# A nanobody against biotin carboxyl carrier protein

The target was the biotin carboxyl carrier protein of acetyl-CoA carboxylase from Alphaproteobacteria. The site centred on its aromatic residues Tyr98 and Phe130, bordered by charged residues including Glu104, Arg120, Asp132 and Asp148.

Target sequence: MARTSPFDPELVRELAGLIAETDLTEIEVEKGDLRIRVARQITQTVHVPAPPPATPVAPATVTAPVTPASAPAAEAPPPVNPKEHPGSVPSPMVGTAYRRASPESKAFVEIGSRVAAGDRILLVEAMKTFNDIVAPRAGTVTAILVEDGQPVEYGEPLLIIE

Starting nanobody (VHH): QVQLQESGGGLVQPGGSLRLSCSASGSISRFFSLGWYRQALGKQRELVANINWLGGTEYIDSVKGRFTISRDNAKNMVYLQMNSLKPEDTAVYFCNALRISSGRPAERYDYWGQGTQVTVSS

Co-folded model of the target and the binder:
Amino acid sequence: MARTSPFDPELVRELAGLIAETDLTEIEVEKGDLRIRVARQITQTVHVPAPPPATPVAPATVTAPVTPASAPAAEAPPPVNPKEHPGSVPSPMVGTAYRRASPESKAFVEIGSRVAAGDRILLVEAMKTFNDIVAPRAGTVTAILVEDGQPVEYGEPLLIIE
Amino acid sequence: QVQLQESGGGLVQPGGSLRLSCSASGSISRFFSLGWYRQALGKQRELVANINWLGGTEYIDSVKGRFTISRDNAKNMVYLQMNSLKPEDTAVYFCNALRISSGRPAERYDYWGQGTQVTVSS
């Protein structure tokens, strides 16, 4: 019960209005592991593994441990091993990645965008479901490794947040 | 206020061709993808062909090589060219448009036309 999907009565009202205005026979909405159909289609429920929780970064940064005396200042972007980059955001699933929801929409993020944990950064489509890829932590997007329509695999790096 | 209107259905002999058209109210650039589904008597509605906004197409195996989906953004039209029709292709064909919400979480909204009957029969 407490795991209820984010069912939104306003959404149902909007769907009903669209049916009434347009002579459509059916409108179907799919969100995460919940599919809602207005009219007469069967609902489909799916449940999936959540992304693993990130290891929290300890905020006890005291002045001493940040002695960057010898630490190389961020030399140019990490050299080409995106899977190993600590800021890499891996795909939680196999699918097709998209940077935006439609051709008329802005990309969810660009290089240089600041994001907070939970902000939507990409969309991955798999098996007729559309899944938000969200930032696992706050930071700045320093690289975007996928293009609209690009197939991605589980664990494939999608972008880098530093 | 999405309106989809199909046309071009009808009766055709096996081996014949039909071209279905779907007219959309307003710009089709707002949709993630557009497509055609069909529903034969006593069966579930099934995808026939889909074209996403990047031009990628998808077909059910039974129509590959015979059907071609295309779209004309300037005219807000989607087409399904159906060649080498078989009796198994007899169904009501529905135009579909998919919109993905711009906010989070991602939600899909499917819009449907009323359908056009295609009958392949001698």

Residues are numbered sequentially along each chain, without an antibody numbering scheme. All structures and effects on binding were computed predictions, not measurements.

## CDR2 and CDR1 around target Tyr98

Grafting L54Y onto the starting design loosened its predicted grip on the target. In CDR2, Leu54 had rested against target Tyr98 and Asp148. The mutant could not be placed reliably, so crowding by the larger ring was only a possible explanation.

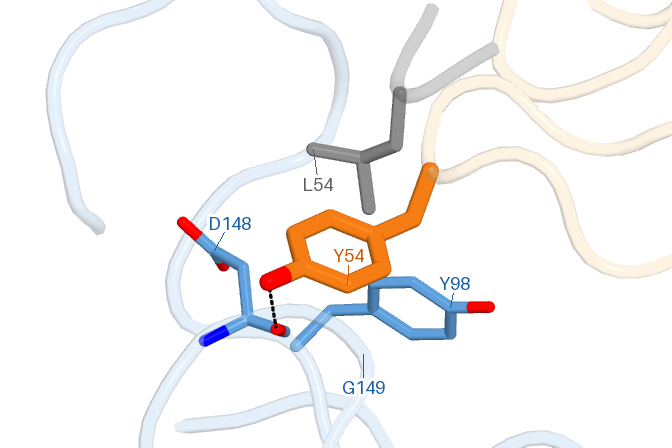
L54Y beside target Tyr98, Asp148 and Gly149, with the old side chain gray, the new one orange and target residues blue. Throughout, dashed lines are the polar contacts of just the one model drawn; the text counts only contacts that most of the models share.

The next step, F32L, was annotated as probably a worse binder in the prediction. Phe32 in CDR1 had touched both target Tyr98 and Phe130. Leucine gave no dependable pose, suggesting that a smaller aliphatic group could not replace a flat ring against these aromatics.

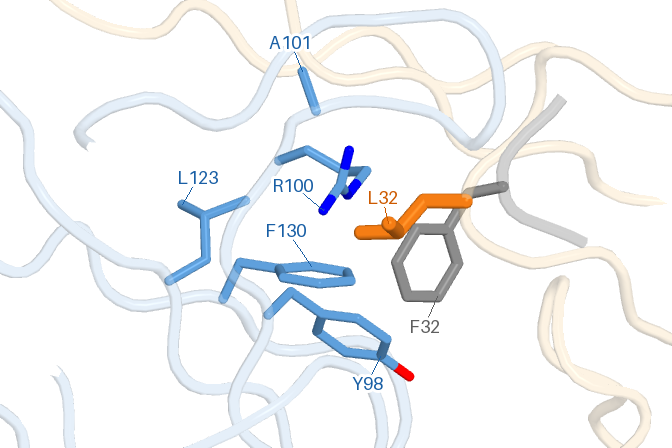
F32L with target Tyr98, Arg100, Ala101, Leu123 and Phe130.

## CDR3 and the surface around target Phe130

The F32L/R108K/Y111A mutant was expected to bind far less avidly than the starting design. In CDR3, Arg108 had lain against target Phe130 and hydrogen-bonded to the backbone of target Lys128, while Tyr111 had no consistent partner. The binding mode became uncertain. The drop exceeded that of F32L alone, implicating one or both CDR3 mutations.

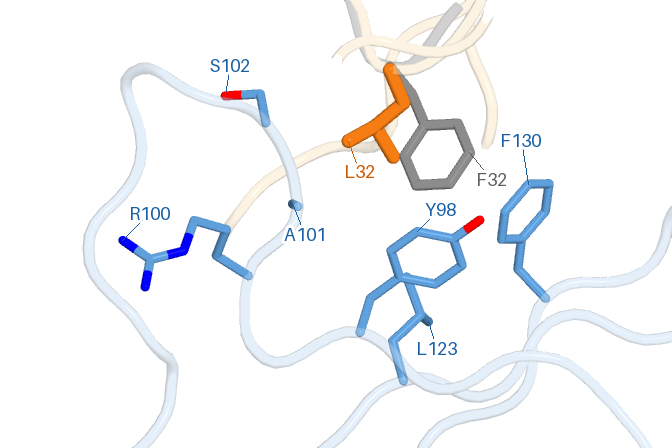
F32L in the triple mutant, laid onto the earlier design's pose, with target Tyr98, Arg100, Ala101, Ser102, Leu123 and Phe130.

For L98M/A106Y/R108G, computed binding was lower. All three original CDR3 residues had touched target Phe130, and the backbone of binder Ala106 had bonded to target Asp132. No trustworthy pose emerged. Added bulk or loss of the arginine could have disturbed this cluster, but the effects were not separable.

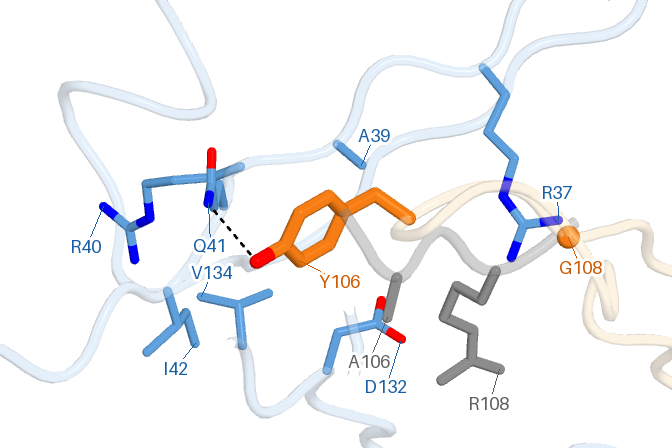
A106Y and R108G with target Arg37, Ala39, Arg40, Gln41, Ile42, Asp132 and Val134.

E107R was assessed next, and the binder was predicted to underperform the starting design. Glu107 in CDR3 had made no stable target contact, and the mutant's placement was unreliable, so contacts did not explain the cost of reversing this charge.

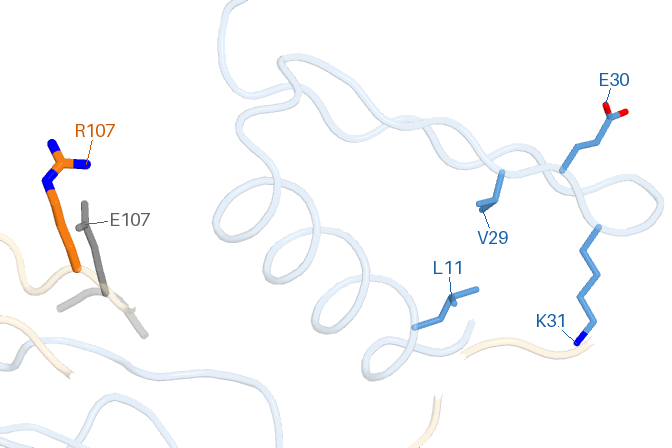
E107R with target Leu11, Val29, Glu30 and Lys31.

Modelled binding, given L98S, dropped. Leu98 in CDR3 had packed against target Phe130, and a short, polar serine would probably cover that ring poorly. The mutant complex was too uncertain to confirm this, and the starting design remained the best so far.

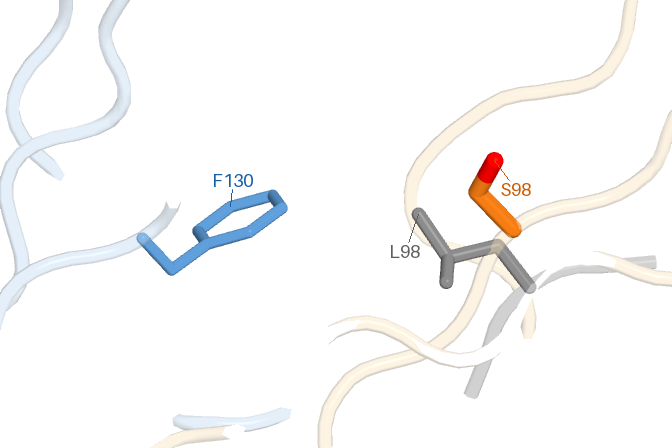
L98S beside target Phe130.

## CDR2 beside target Asp148

Introducing L54V into the starting design improved its predicted grip. Binder Val54 kept leucine's contacts with target Tyr98 and Asp148 and added Gly149. Together with the tyrosine result, this suggested that a compact, branched side chain fitted more closely here. L54V was carried forward.

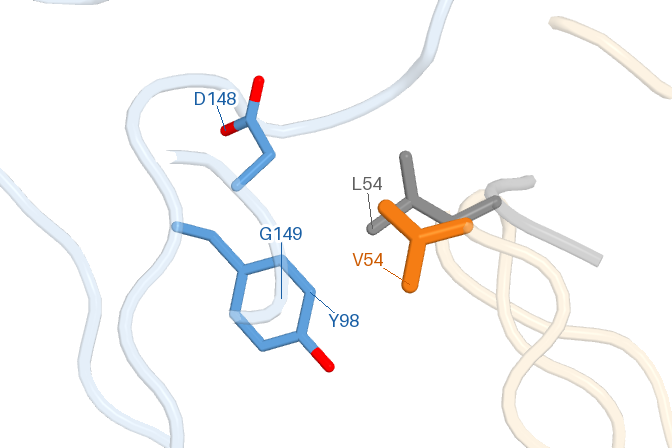
L54V with target Tyr98, Asp148 and Gly149.

## CDR3 along target Arg120, Asp132 and Lys31

The prediction for S102D/P105S/A106L marked it as probably a far better binder than the L54V design. In that design's CDR3, Ser102 had only grazed target Ser105 and Arg120, Pro105 had brushed target Lys31, and Ala106 had leaned on target Arg120.

Now binder Asp102 hydrogen-bonded to target Ser105, and the backbone of binder Ser105 bonded to target Arg120. Binder Leu106 packed against target Phe130 and Asp132, with a backbone bond to the latter. Elsewhere, binder Leu4 reached target Leu24, and binder Ser29 gained contacts with target Ser102 and Pro103. Removing proline may have let the loop settle differently, though this step isolated no single mutation. All three were carried forward.

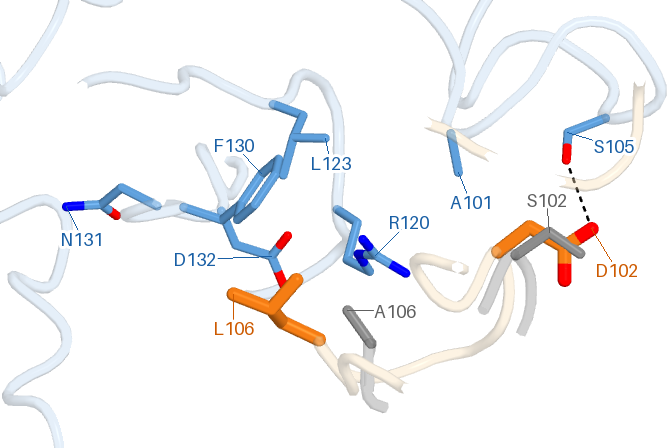
A106L and S102D with target Ala101, Ser105, Arg120, Leu123, Phe130, Asn131 and Asp132.

The E107Q mutant was expected to bind about as well as the best design so far. Binder Glu107 had by now formed a salt bridge with target Lys31, which neutral glutamine hardly touched. Backbone bonds from binder Ser29 to target Ser102, and from framework Trp112 and Gly113 to target Thr25, also disappeared. These interactions apparently contributed little, and the mutation was not kept.

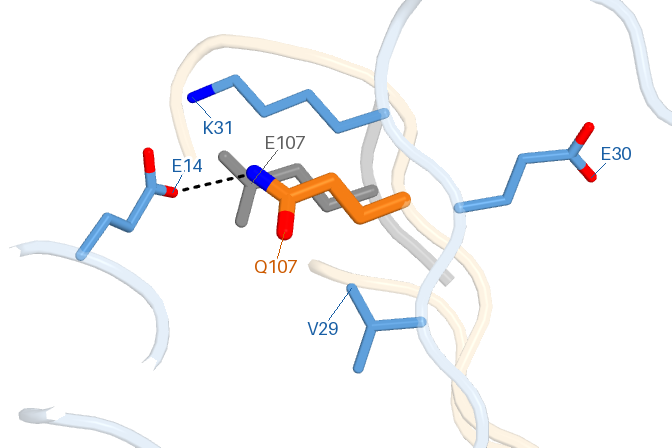
E107Q with target Glu14, Val29, Glu30 and Lys31.

For S27G/N96D/G103D, predicted binding was lower than for the best design so far. In CDR1, Gly27 lost serine's hydrogen bond to target Glu104. In CDR3, Asp96 turned a marginal contact with target Lys128 into a salt bridge, while Asp103 lost glycine's backbone bond to target Arg120. Binder Asp102 and Leu106 also lost their hydrogen bonds, and Leu106 left target Phe130. New packing, including binder Asn50 on target Lys128, seemingly did not compensate, but no one mutation could be blamed.

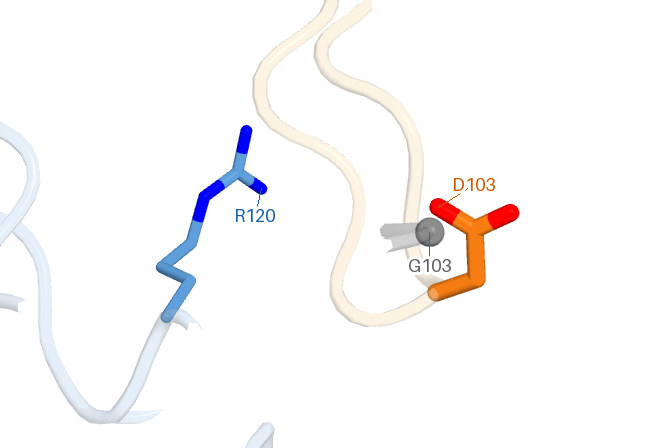
G103D beside target Arg120.

S105D was assessed, and the binder was predicted to fall far short of the best design so far. The backbone of binder Ser105 had bonded to target Arg120, whereas aspartate only skimmed target Arg120 and Lys31. Binder Leu106 shifted from target Phe130 to Arg120, and binder Ser29 lost its packing on target Pro103 and its backbone bond to Glu104. Despite the positive charges nearby, the acid appeared to displace the loop without forming a salt bridge.

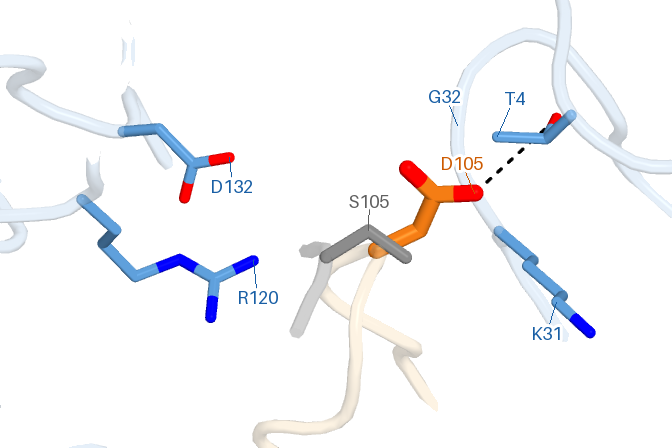
S105D with target Thr4, Lys31, Gly32, Arg120 and Asp132.

Computed binding, given the reversion L106A, stayed about level. Binder Ala106 gave up leucine's packing on target Phe130 and Asp132 but retained the backbone bond to Asp132. The earlier large gain therefore probably owed more to S102D, P105S or both. Leucine stayed in the design.

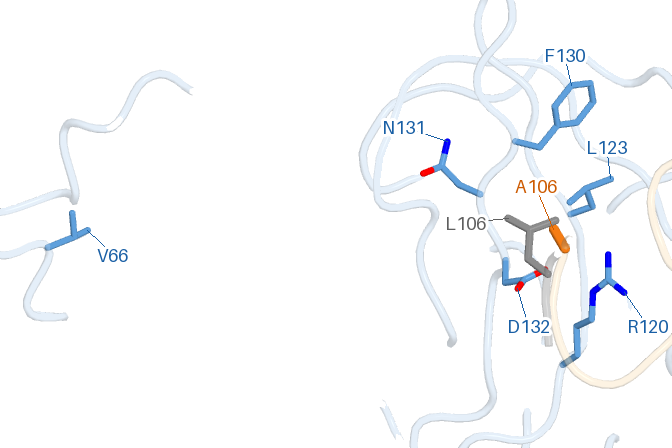
L106A with target Val66, Arg120, Leu123, Phe130, Asn131 and Asp132.

## CDR1 and CDR2 at the target's Pro103 loop

Grafting R30H onto the best design so far left its predicted grip essentially unchanged. Arginine and histidine at this CDR1 position both made only glancing contact with target Ser102 and Glu104, so there was probably little to lose. Arginine was retained.

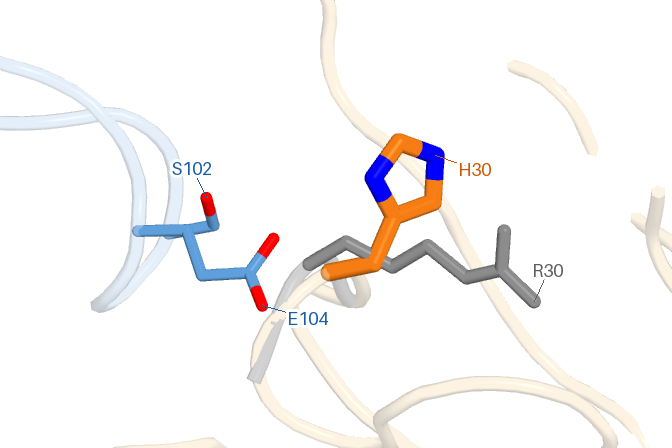
R30H with target Ser102 and Glu104.

S29Y was annotated as probably neutral for modelled binding. Like serine, binder Tyr29 lay against target Pro103 and Glu104 and shared a backbone hydrogen bond with Glu104, although the bond to target Ser102 was lost. This CDR1 position seemed to accept a ring without profiting from it, and serine was kept.

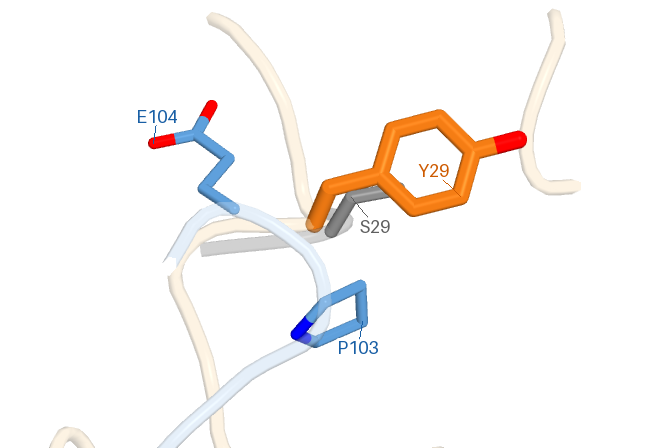
S29Y with target Pro103 and Glu104.

The W53E mutant was expected to bind far less avidly than the best design so far. Trp53 in CDR2 had spanned target Tyr98, Arg100, Ser102, Pro103 and Asp148, and glutamate yielded no credible pose. Losing the broad indole surface was the likely cause, perhaps compounded by repulsion from target Asp148.

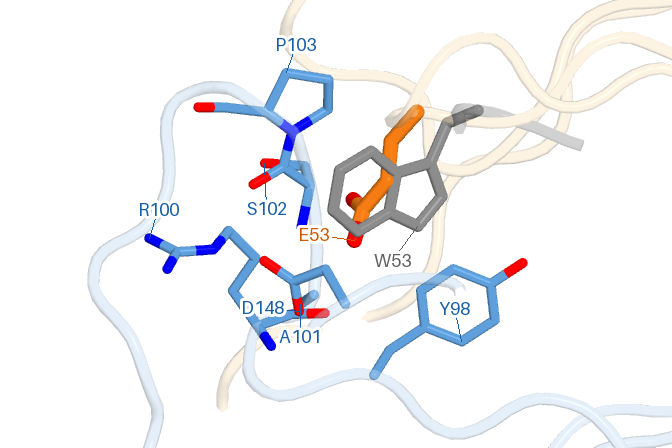
W53E with target Tyr98, Arg100, Ala101, Ser102, Pro103 and Asp148.

## The whole interface

The best design overall was L54V/S102D/P105S/A106L. It was predicted to bind far better than the start, with moderate confidence in the modelled interface.

Final sequence: QVQLQESGGGLVQPGGSLRLSCSASGSISRFFSLGWYRQALGKQRELVANINWVGGTEYIDSVKGRFTISRDNAKNMVYLQMNSLKPEDTAVYFCNALRISDGRSLERYDYWGQGTQVTVSS

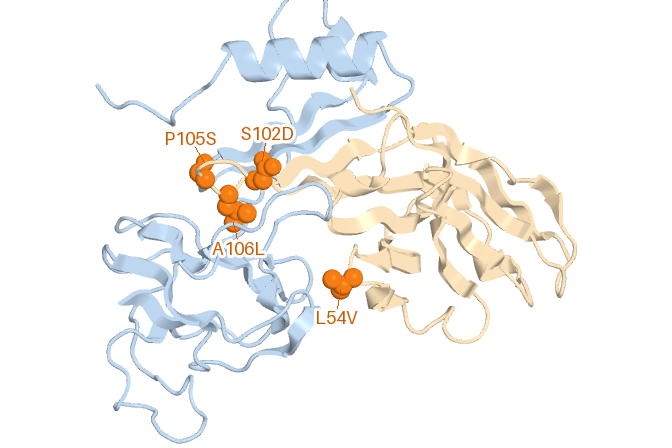
The final complex, with the target pale blue, the binder pale orange and side chains that differ from the start as orange spheres.

The predictions favored a hydrophobic core over target Tyr98 and Phe130, built from the binder's aromatic Phe32 and Trp53, aliphatic Leu98 and compact Val54. In CDR3 they favored Asp102 together with Ser105, in a loop whose backbone bonded to target Arg120 and Asp132. Binder Arg108, Asp110 and Trp112 also paired their backbones with the target strand from Thr25 to Glu30, although that pairing's contribution was not isolated.

The binder tolerated leucine or alanine at 106, glutamate or glutamine at 107, tyrosine at 29 and histidine at 30. The predictions argued against replacing its core aromatics, and against tyrosine at 54, serine at 98, aspartate at 105 or, in the starting design, arginine at 107. Overall, they favored close packing and intact CDR3 backbone bonds over charges placed simply because an opposite charge lay nearby.